Scientist: The starting design is an antibody Fv against a CRM domain-containing protein from a Cycloclasticus symbiont of Bathymodiolus heckerae.

The design is: VH: QVQLVQSGAEVKKPGSSVKVSCKASGGTFSRFMIIWVRQAPGQGLEWMGRIGIIYGTTNYAQKFQGRVTITADKSTTTAYMELSSLRSEDTAVYYCARLTNPYNQKRSEDWGQGTLVTVSS VL: DIQMTQSPSTLSASVGDRVTITCRASQSIRKRLAWYQQKPGKAPKLLIYKASRLQSGVPSRFSGSGSGTEFTLTISSLQPDDFATYYCQQLYSMSFTFGQGTKLEIK

The target is: MPLLQKQLKNLRKLAHHQKVIVIVGQHGLTDSVMFEIDNALEIHELLKVRISAGDKTDRNQVIDNIAQQTQSEIVQRIGHIAVFYRQGENNKFST

Predicted structure:
């Protein structure tokens, strides 16, 4: 389900208090990292990820690939940080 | 609908190697993961390893580490499993399967028909 | 590798019976578990994924439940077509291990 603008604004506010849970290192996306991100999305639903390597273009590609491959929404991208949302069974951030 | 078609039955001598192919048709090959599973006569299913097509990385069951090599060729939409240093205990039907949605709602939805490999002295 | 243990190894039942097969993981796999049906000489067939989601085309008499380390597959009213071997598989780690199987026999 695509997020409404009101939902996005609220998730961005909540994301401010989230800590980075997953780091994408200099080797970029791997199956291992993708498994970790997907599992973390399932647990936390709202997930802050740090992308440590690459220029801005590389980082944007990584962010887009994560969202596509995990079927999550991009809530925010700022510098080396991206925030993703995927509604889980617990619906922790109710919409 | 994805179809997985495997190579034909093989008879091998102990100490040799076998390479089984798994050709995928239908669907987008580059977006899924292939697993390899074997089943010895009268026994259960045994996971051997996998290859992620997107990133090309492999992971093998500890039992087969050092003897198994899994590869894929995107241009022919074919995955391969090679098992070396064959023993009589390696006699089994070998299956490939497609892991649908490899990171979200993972499941082995499509299976090849199986390839009988017989290792005889 | 995460160990998957099924019980019972063999189960005898009659058409119309309700049967339950269990699967235990050596560590939490949350809901990353699938159930398969296999008949002699055939490839396995996916029944349930994500512990409780019914695969398209699978009869509704099949259901799955559980989370963490304990999971069940239930067949509410056995049909002749259901006599087969059943396997669970964890898909939480990068090693996709199976349980040893449960053979469901007639009578």
């Amino acid at each position: 389900m695509p997020l409404l603008q009101k939902q996005l604004k609220n998730l961005r506010k909540l994301a401010h208090h989230q800590k980075v849970i997953v780091i994408v290192g200099q080797h970029g996306l791997t199956d291992s990292v993708m498994f970790e991100i997907d599992n973390a999305l399932e647990i936390h639903e709202l997930l802050k990820v740090r992308i440590s390597a690459g220029d801005k273009t590389d980082r944007n590609q990584v962010i887009d690939n994560i969202a596509q491959q995990t079927q999550s929404e991009i809530v925010q991208r700022i510098g080396h940080i991206a925030v993703f949302y995927r509604q889980g069974e617990n619906n922790k951030f109710s919409t | 609908q994805v179809q997985l078609v495997q190579s034909g039955a093989e008879v091998k001598k102990p100490g040799s190697s076998v390479k089984v192919s798994c050709k995928a048709s239908g669907g987008t090959f580059s977006r899924f993961m292939i697993i390899w599973v074997r089943q010895a006569p009268g026994q259960g299913l045994e996971w051997m390893g996998r290859i992620g097509i997107i990133y090309g990385t492999t992971n093998y069951a500890q039992k087969f580490q050092g003897r198994v090599t899994i590869t894929a060729d995107k241009s022919t939409t074919t995955a391969y499993m090679e098992l070396s240093s064959l023993r009589s205990e390696d006699t089994a039907v070998y299956y490939c399967a497609r892991l649908t949605n490899p990171y979200n709602q993972k499941r082995s939805e499509d299976w090849g028909q199986g390839t009988l490999v017989t290792v005889s002295s | 590798d995460i160990q998957m243990t099924q019980s019972p190894s063999t189960l005898s039942a009659s058409v119309g019976d309700r049967v339950t097969i269990t699967c235990r993981a050596s560590q939490s796999i949350r809901k990353r578990l699938a159930w398969y049906q296999q008949k002699p000489g055939k490839a396995p067939k996916l029944l349930i994924y994500k512990a409780s989601r019914l695969q398209s085309g699978v009869p509704s008499r099949f259901s799955g439940s559980g989370s963490g380390t304990e999971f069940t597959l239930t067949i509410s009213s056995l049909q002749p077509d259901d006599f087969a071997t059943y396997y669970c598989q964890q898909l939480y780690s990068m090693s996709f291990t199976f349980g040893q199987g449960t053979k469901l026999e007639i009578k």

How does it sit?

Colleague: Every structure and outcome here is a computed prediction, not a measurement. Binder residues carry H: or L: for heavy or light chain, target residues have no prefix, and numbering runs sequentially along each chain. The heavy loops gather around D31, M34 and F35 on a target helix. The light loops follow that helix to I43 and reach E89 in a loop.

Scientist: The first step combines H:Y103S, L:R53E and L:L91H. H:Y103 hydrogen-bonds to D31 and lies against M34, F35 and D38, L:R53 pairs with E89, and L:L91 has no stable contact. Could this weaken the interaction?

Colleague: Yes, it likely weakens it greatly. No reliable pose emerges. Serine probably leaves the helix uncovered, and glutamate may repel E89.

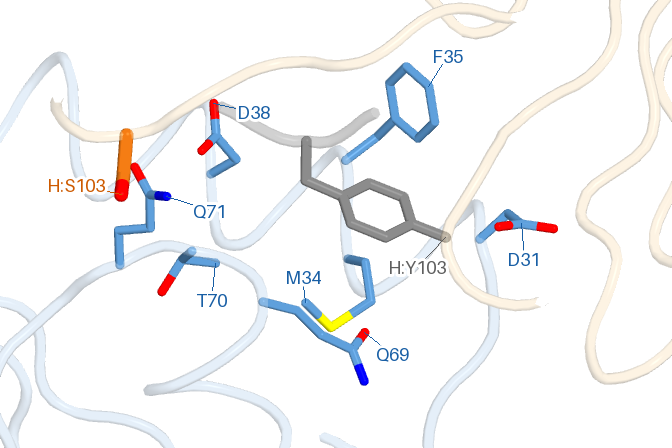
H:Y103S overlaid on the earlier pose near D31, M34 and F35, with the old side chain gray, the new orange and target residues blue. Throughout, dashed lines are the polar contacts of just the one model drawn; the text follows the consensus of the predictions, so the two can differ.

Scientist: H:G52 grazes D31, L:R30 rests on I43, and L:Y92 contacts N39, hydrogen-bonding through its backbone. What happens to affinity with H:G52N, L:R30Y and L:Y92F?

Colleague: Predicted affinity rises, making this the incumbent, the design that later substitutions build on. H:N52 hydrogen-bonds to D31, while both light positions keep their partners. The added bond plausibly helps, though its effect is not isolated.

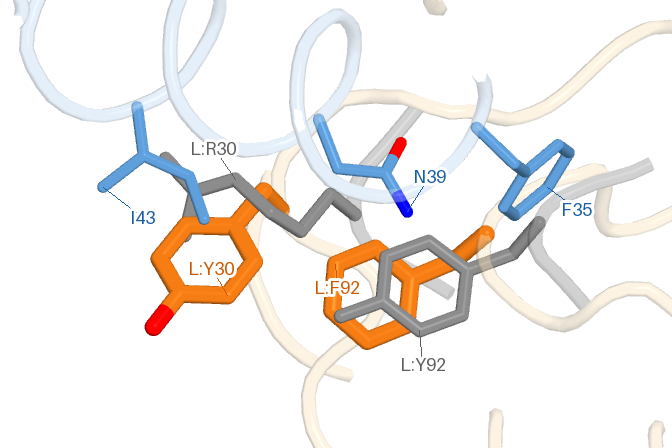
L:Y92F and L:R30Y beside F35, N39 and I43.

Scientist: Besides that H:N52 bond, L:R32 forms a salt bridge with D38, and L:S93 brushes F35. With H:N52V, L:R32H and L:S93L, does the binder hold on as well?

Colleague: No, it should hold far less well. Its placement is uncertain. Valine's side chain cannot hydrogen-bond and histidine is mostly neutral, so two target acids may lose partners.

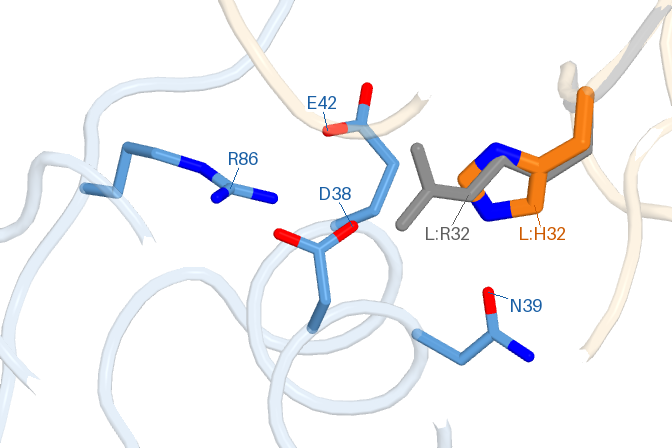
L:R32H on the earlier pose near D38, N39 and E42.

Scientist: H:Y55 covers L29, T30, D31 and M34 and hydrogen-bonds to Q69, H:Y103 lies along the helix, and L:S93 skims F35. Could H:Y55L, H:Y103F and L:S93R weaken binding?

Colleague: Yes, a large drop is predicted. H:L55 reaches only L29, H:F103 loses Q69, and H:N52 switches from D31 to Q69. Reduced coverage around D31 is a likely cause.

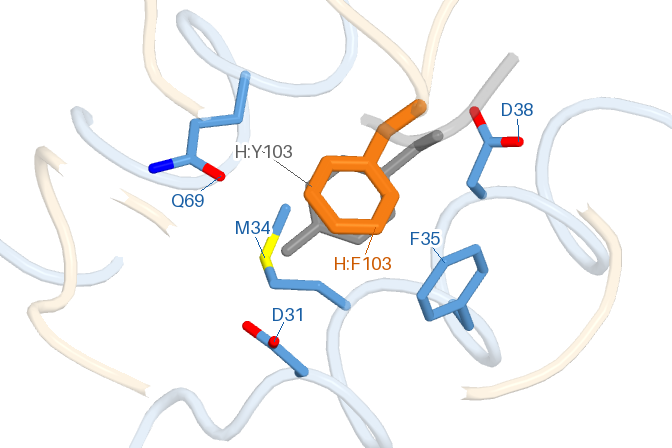
H:Y103F with M34, F35, D38 and Q69.

Scientist: H:R50 pairs with D31, L:R32 pairs with D38, and L:S93 grazes F35. What do H:R50N, L:R32Y and L:S93Y do to affinity?

Colleague: Computed affinity falls sharply, with no dependable pose. Removing two positive charges that face an acidic helix may explain it.

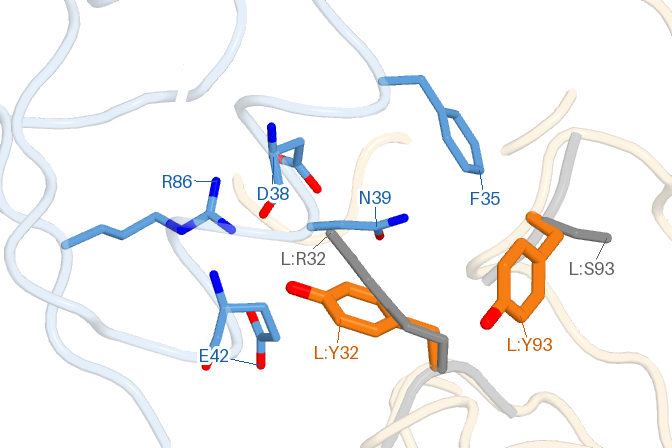
L:R32Y and L:S93Y on the earlier pose near F35 and D38.

Scientist: H:Y55R, L:R32I and L:F92T replace the ring over L29, the bridge to D38 and the ring against N39. Does this variant hold on as well?

Colleague: Yes, about as well in the prediction, so the incumbent stays. The pose shifts: H:R55 has no lasting contact, L:I32 meets N39 and E42, and H:R50 and H:N52 release D31. H:R31 now engages the target's H27, T30 and D31, perhaps compensating.

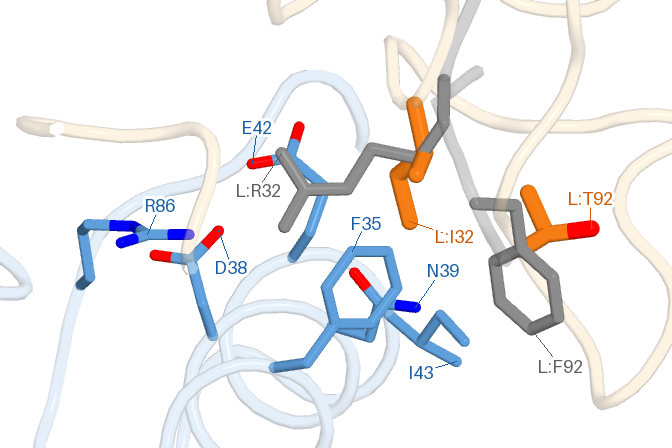
L:R32I and L:F92T near D38, N39 and E42.

Scientist: In the incumbent, H:N104 and H:Q105 lack stable contacts, and L:K31 leans on E89. Could H:N104G, H:Q105P and L:K31R weaken the interaction?

Colleague: Unlikely; they should strengthen it, and all three carry forward. H:P105 settles against Q71 and R86, H:G104 skims the nearby surface, and L:R31 keeps E89. Flexible glycine beside rigid proline may let CDR-H3 turn closer to the target.

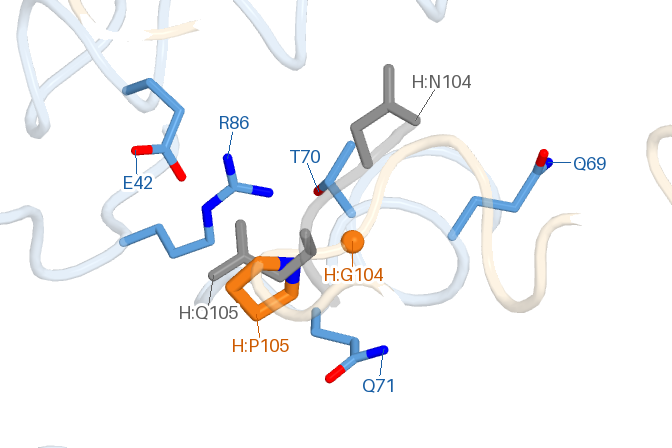
H:N104G and H:Q105P near Q71 and R86, with the old binder laid onto the new pose.

Scientist: H:R31 and H:K106 have no regular partners, while L:F92 holds N39. What happens to affinity with H:R31K, H:K106W and L:F92Y?

Colleague: It is predicted to fall steeply. H:W106 reaches E42, but H:P105 loses Q71 and R86, and L:Y92 lacks the backbone bond to N39. The bulky tryptophan may displace its loop.

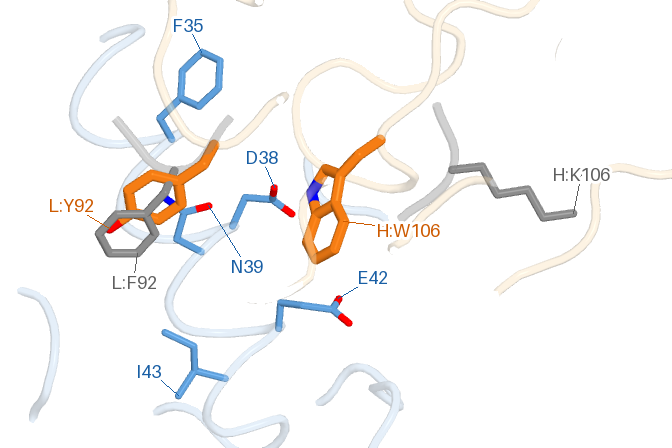
L:F92Y and H:K106W near N39 and E42.

Scientist: H:Y103 spans the helix, H:P105 meets Q71 and R86, and L:F96 touches F35. Does the binder hold as well with H:Y103Q, H:P105E and L:F96K?

Colleague: No, its expected hold is far weaker, and no clear pose emerges. Trading three rings for flexible polar chains probably costs both packing and loop shape.

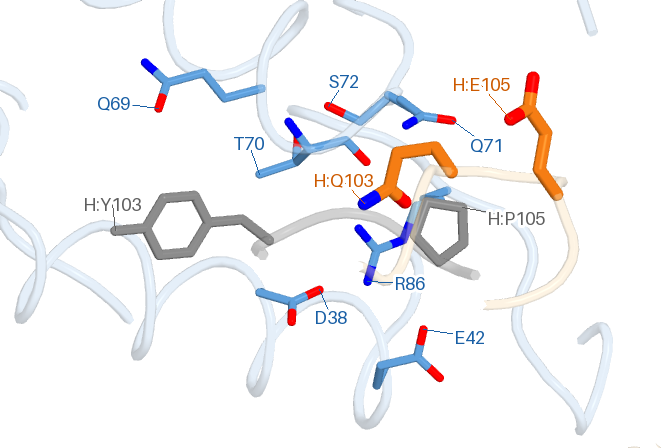
H:Y103Q and H:P105E on the earlier pose near D38, Q71 and R86.

Scientist: H:Y55 links the L29 patch to Q69, L:R31 touches E89, and L:L91 brushes F35 and N39. Could H:Y55I, L:R31K and L:L91F weaken binding?

Colleague: Yes, the modelled loss is large. L:K31 gains a salt bridge to E89, but H:I55 keeps only L29 and T30, and L:F92 loses its N39 bond. Isoleucine seems too short to cover the tyrosine's patch.

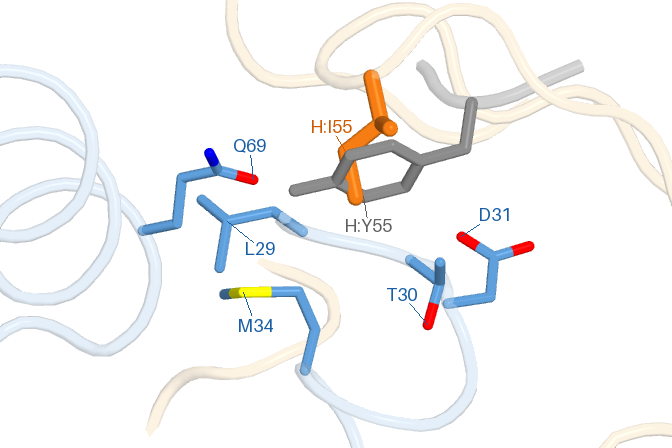
H:Y55I with L29, T30, M34 and Q69.

Scientist: L:S52 only grazes E89, as L:L91 and L:S93 do F35. How does affinity respond to L:S52D, L:L91I and L:S93R?

Colleague: Predicted affinity drops a long way. The pose moves, L:D52 and L:R93 find no stable partners, and H:N52 loses its D31 bond. Repulsion between the new aspartate and E89 could contribute.

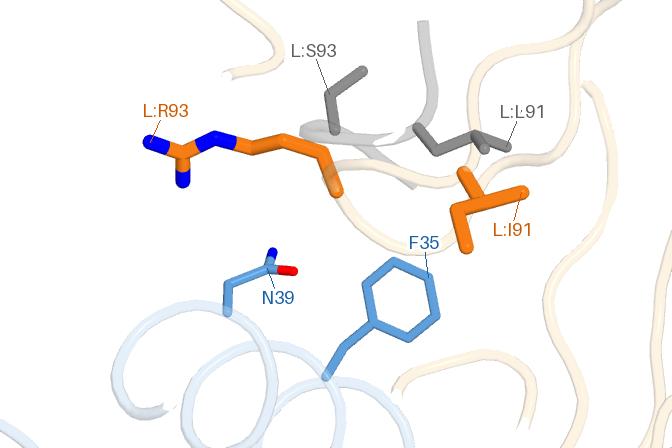
L:S93R and L:L91I beside F35 and N39.

Scientist: H:Y55 covers the L29 patch, H:P105 rests on Q71 and R86, and L:R32 bonds to D38 and N39. Does the hold survive H:Y55I, H:P105F and L:R32L?

Colleague: It is predicted to be much weaker, with no trustworthy pose. Disturbing three separate contact sites at once is probably too much.

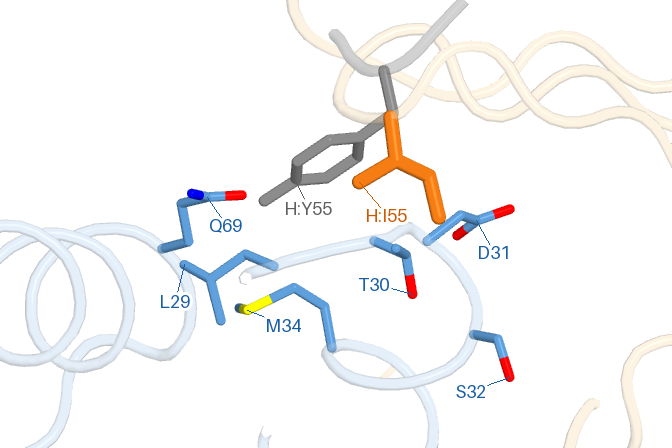
H:Y55I on the earlier pose near L29, D31 and Q69.

Scientist: H:I34 makes no stable contact, L:L91 skims F35 and N39, and L:F92 holds N39. Could H:I34F, L:L91D and L:F92Y weaken the interaction?

Colleague: Unlikely; they should strengthen it, and this becomes the incumbent. H:F34 has no steady partner, L:D91 grazes F35, L:Y92 keeps N39, and L:F96 loses F35. These contacts do not explain the gain.

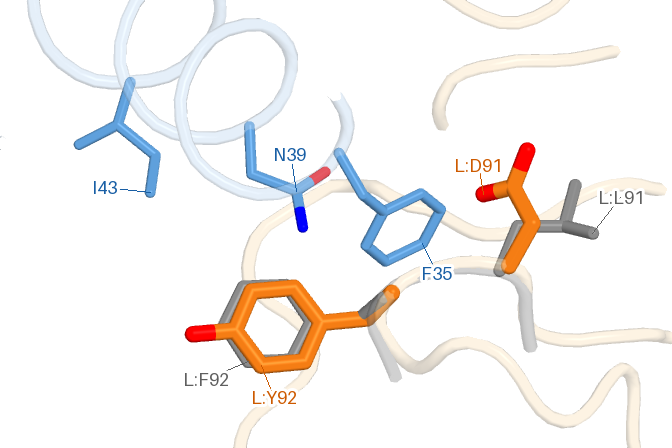
L:F92Y and L:L91D with F35, N39 and I43.

Scientist: H:M33 brushes D31, while H:T100 and H:K106 have no lasting contacts. What happens to affinity with H:M33V, H:T100P and H:K106W?

Colleague: Computed affinity falls. Of the three, only H:W106 reaches the target, lightly at Q71, so the contacts offer little explanation.

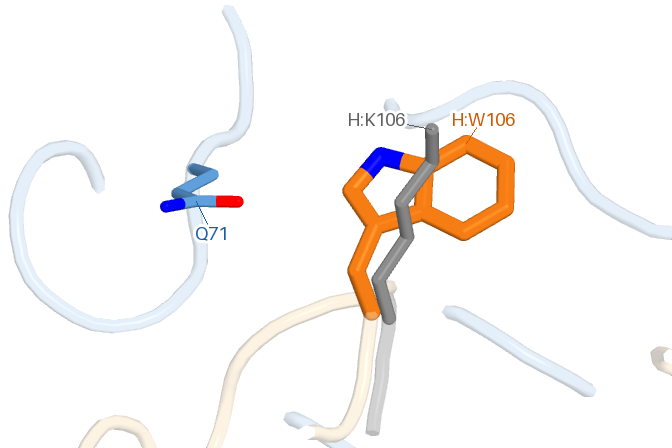
H:K106W beside Q71.

Scientist: L:R32 bonds to D38 and N39, L:S52 now hydrogen-bonds to E89, and L:S93 grazes F35. With L:R32D, L:S52R and L:S93A, does it hold as well?

Colleague: No, it should hold far less well, and its pose is unresolved. Aspartate would face the negative D38 and E42, making repulsion a likely factor.

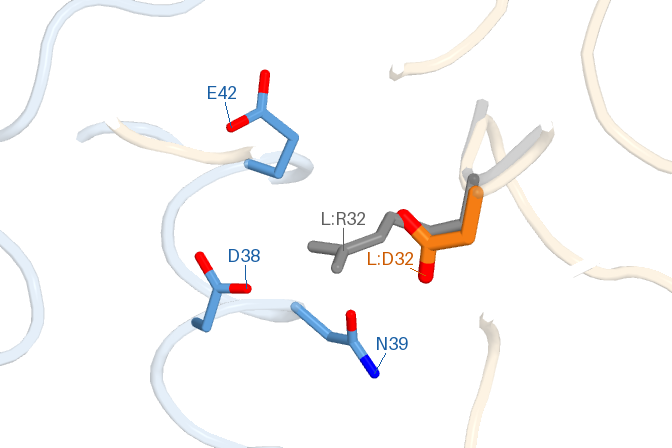
L:R32D on the earlier pose near D38, N39 and E42.

Scientist: H:Y55 covers its patch and bonds to Q69, while L:D91 and L:S93 skim F35. Could H:Y55F, L:D91L and L:S93D weaken binding?

Colleague: Yes, weaker binding is expected. H:F55 keeps the packing but loses the Q69 bond, and L:F96 regains F35. The missing hydroxyl may matter, though so may either light-chain substitution.

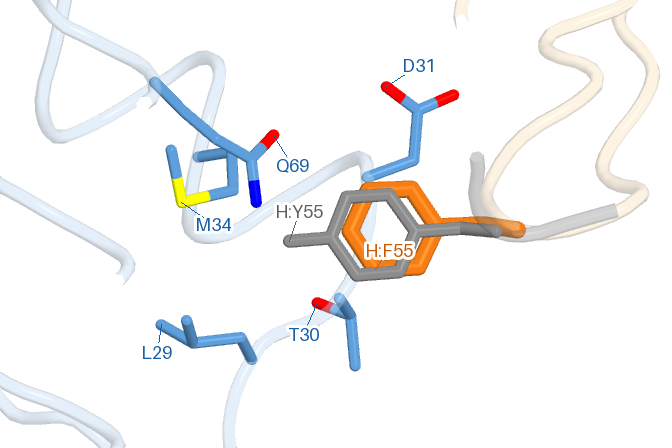
H:Y55F with L29, T30, M34 and Q69.

Scientist: H:M33 grazes D31, H:I54 grazes Q69, and H:T57 hydrogen-bonds to D31. What do H:M33A, H:I54L and H:T57S do to affinity?

Colleague: Predicted affinity falls greatly. H:S57 keeps its bond and H:L54 presses against Q69, but H:N52 turns from D31 to Q69 and H:Y55 leaves L29. Even modest substitutions seem able to misalign CDR-H2.

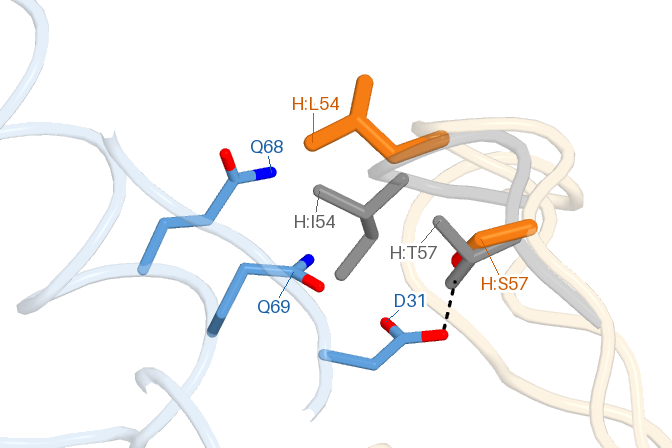
H:T57S and H:I54L near D31 and Q69, with the old binder laid onto the new pose.

Scientist: Which design comes out best overall?

Colleague: The incumbent from the thirteenth step: VH: QVQLVQSGAEVKKPGSSVKVSCKASGGTFSRFMFIWVRQAPGQGLEWMGRINIIYGTTNYAQKFQGRVTITADKSTTTAYMELSSLRSEDTAVYYCARLTNPYGPKRSEDWGQGTLVTVSS VL: DIQMTQSPSTLSASVGDRVTITCRASQSIYRRLAWYQQKPGKAPKLLIYKASRLQSGVPSRFSGSGSGTEFTLTISSLQPDDFATYYCQQDYSMSFTFGQGTKLEIK

It carries H:I34F, H:G52N, H:N104G, H:Q105P, L:R30Y, L:K31R and L:L91D, with L:Y92 restored. It is predicted to bind far better than the start, with a confidently modelled interface.

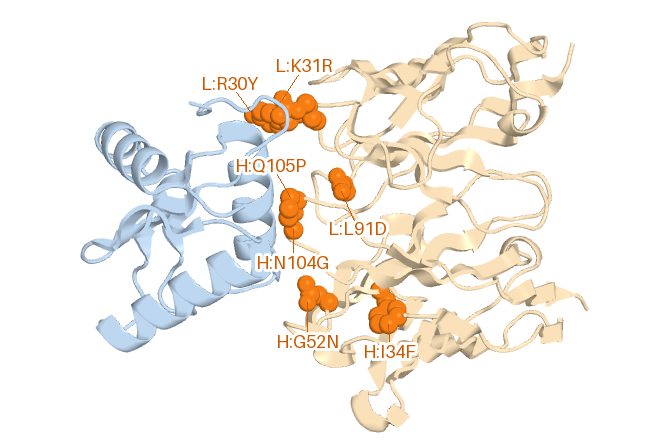
The final complex, with the target pale blue, the binder pale orange and side chains that differ from the start as orange spheres.

Scientist: So what does this target want from a binder?

Colleague: Substitutions come in threes here, so single-position lessons are inferences. The predictions favor surrounding D31 with a positive charge at H:R50 and hydrogen-bond donors at H:N52, H:T57 and H:Y103. They favor tyrosines that both pack and bond, H:Y55 between L29 and Q69 and H:Y103 along the helix, followed by a compact H:G104 and H:P105 against Q71 and R86.

On the light chain, they favor positive L:R32, L:K50 and L:R53 facing D38, E42 and E89, with small, polar L:S52 beside E89. Packing comes from aromatic L:Y30 on I43, an aromatic at L:92 on N39, and hydrophobic L:M94 on F35.

They disfavor acids facing the target's acids, aliphatic replacements for H:Y55, non-aromatic ones for H:Y103, tryptophan at H:106, and changes that draw H:N52 away from D31. One shifted pose does about as well without H:Y55, L:R32 or that H:N52 bond, but for the final pose the predictions favor keeping all three.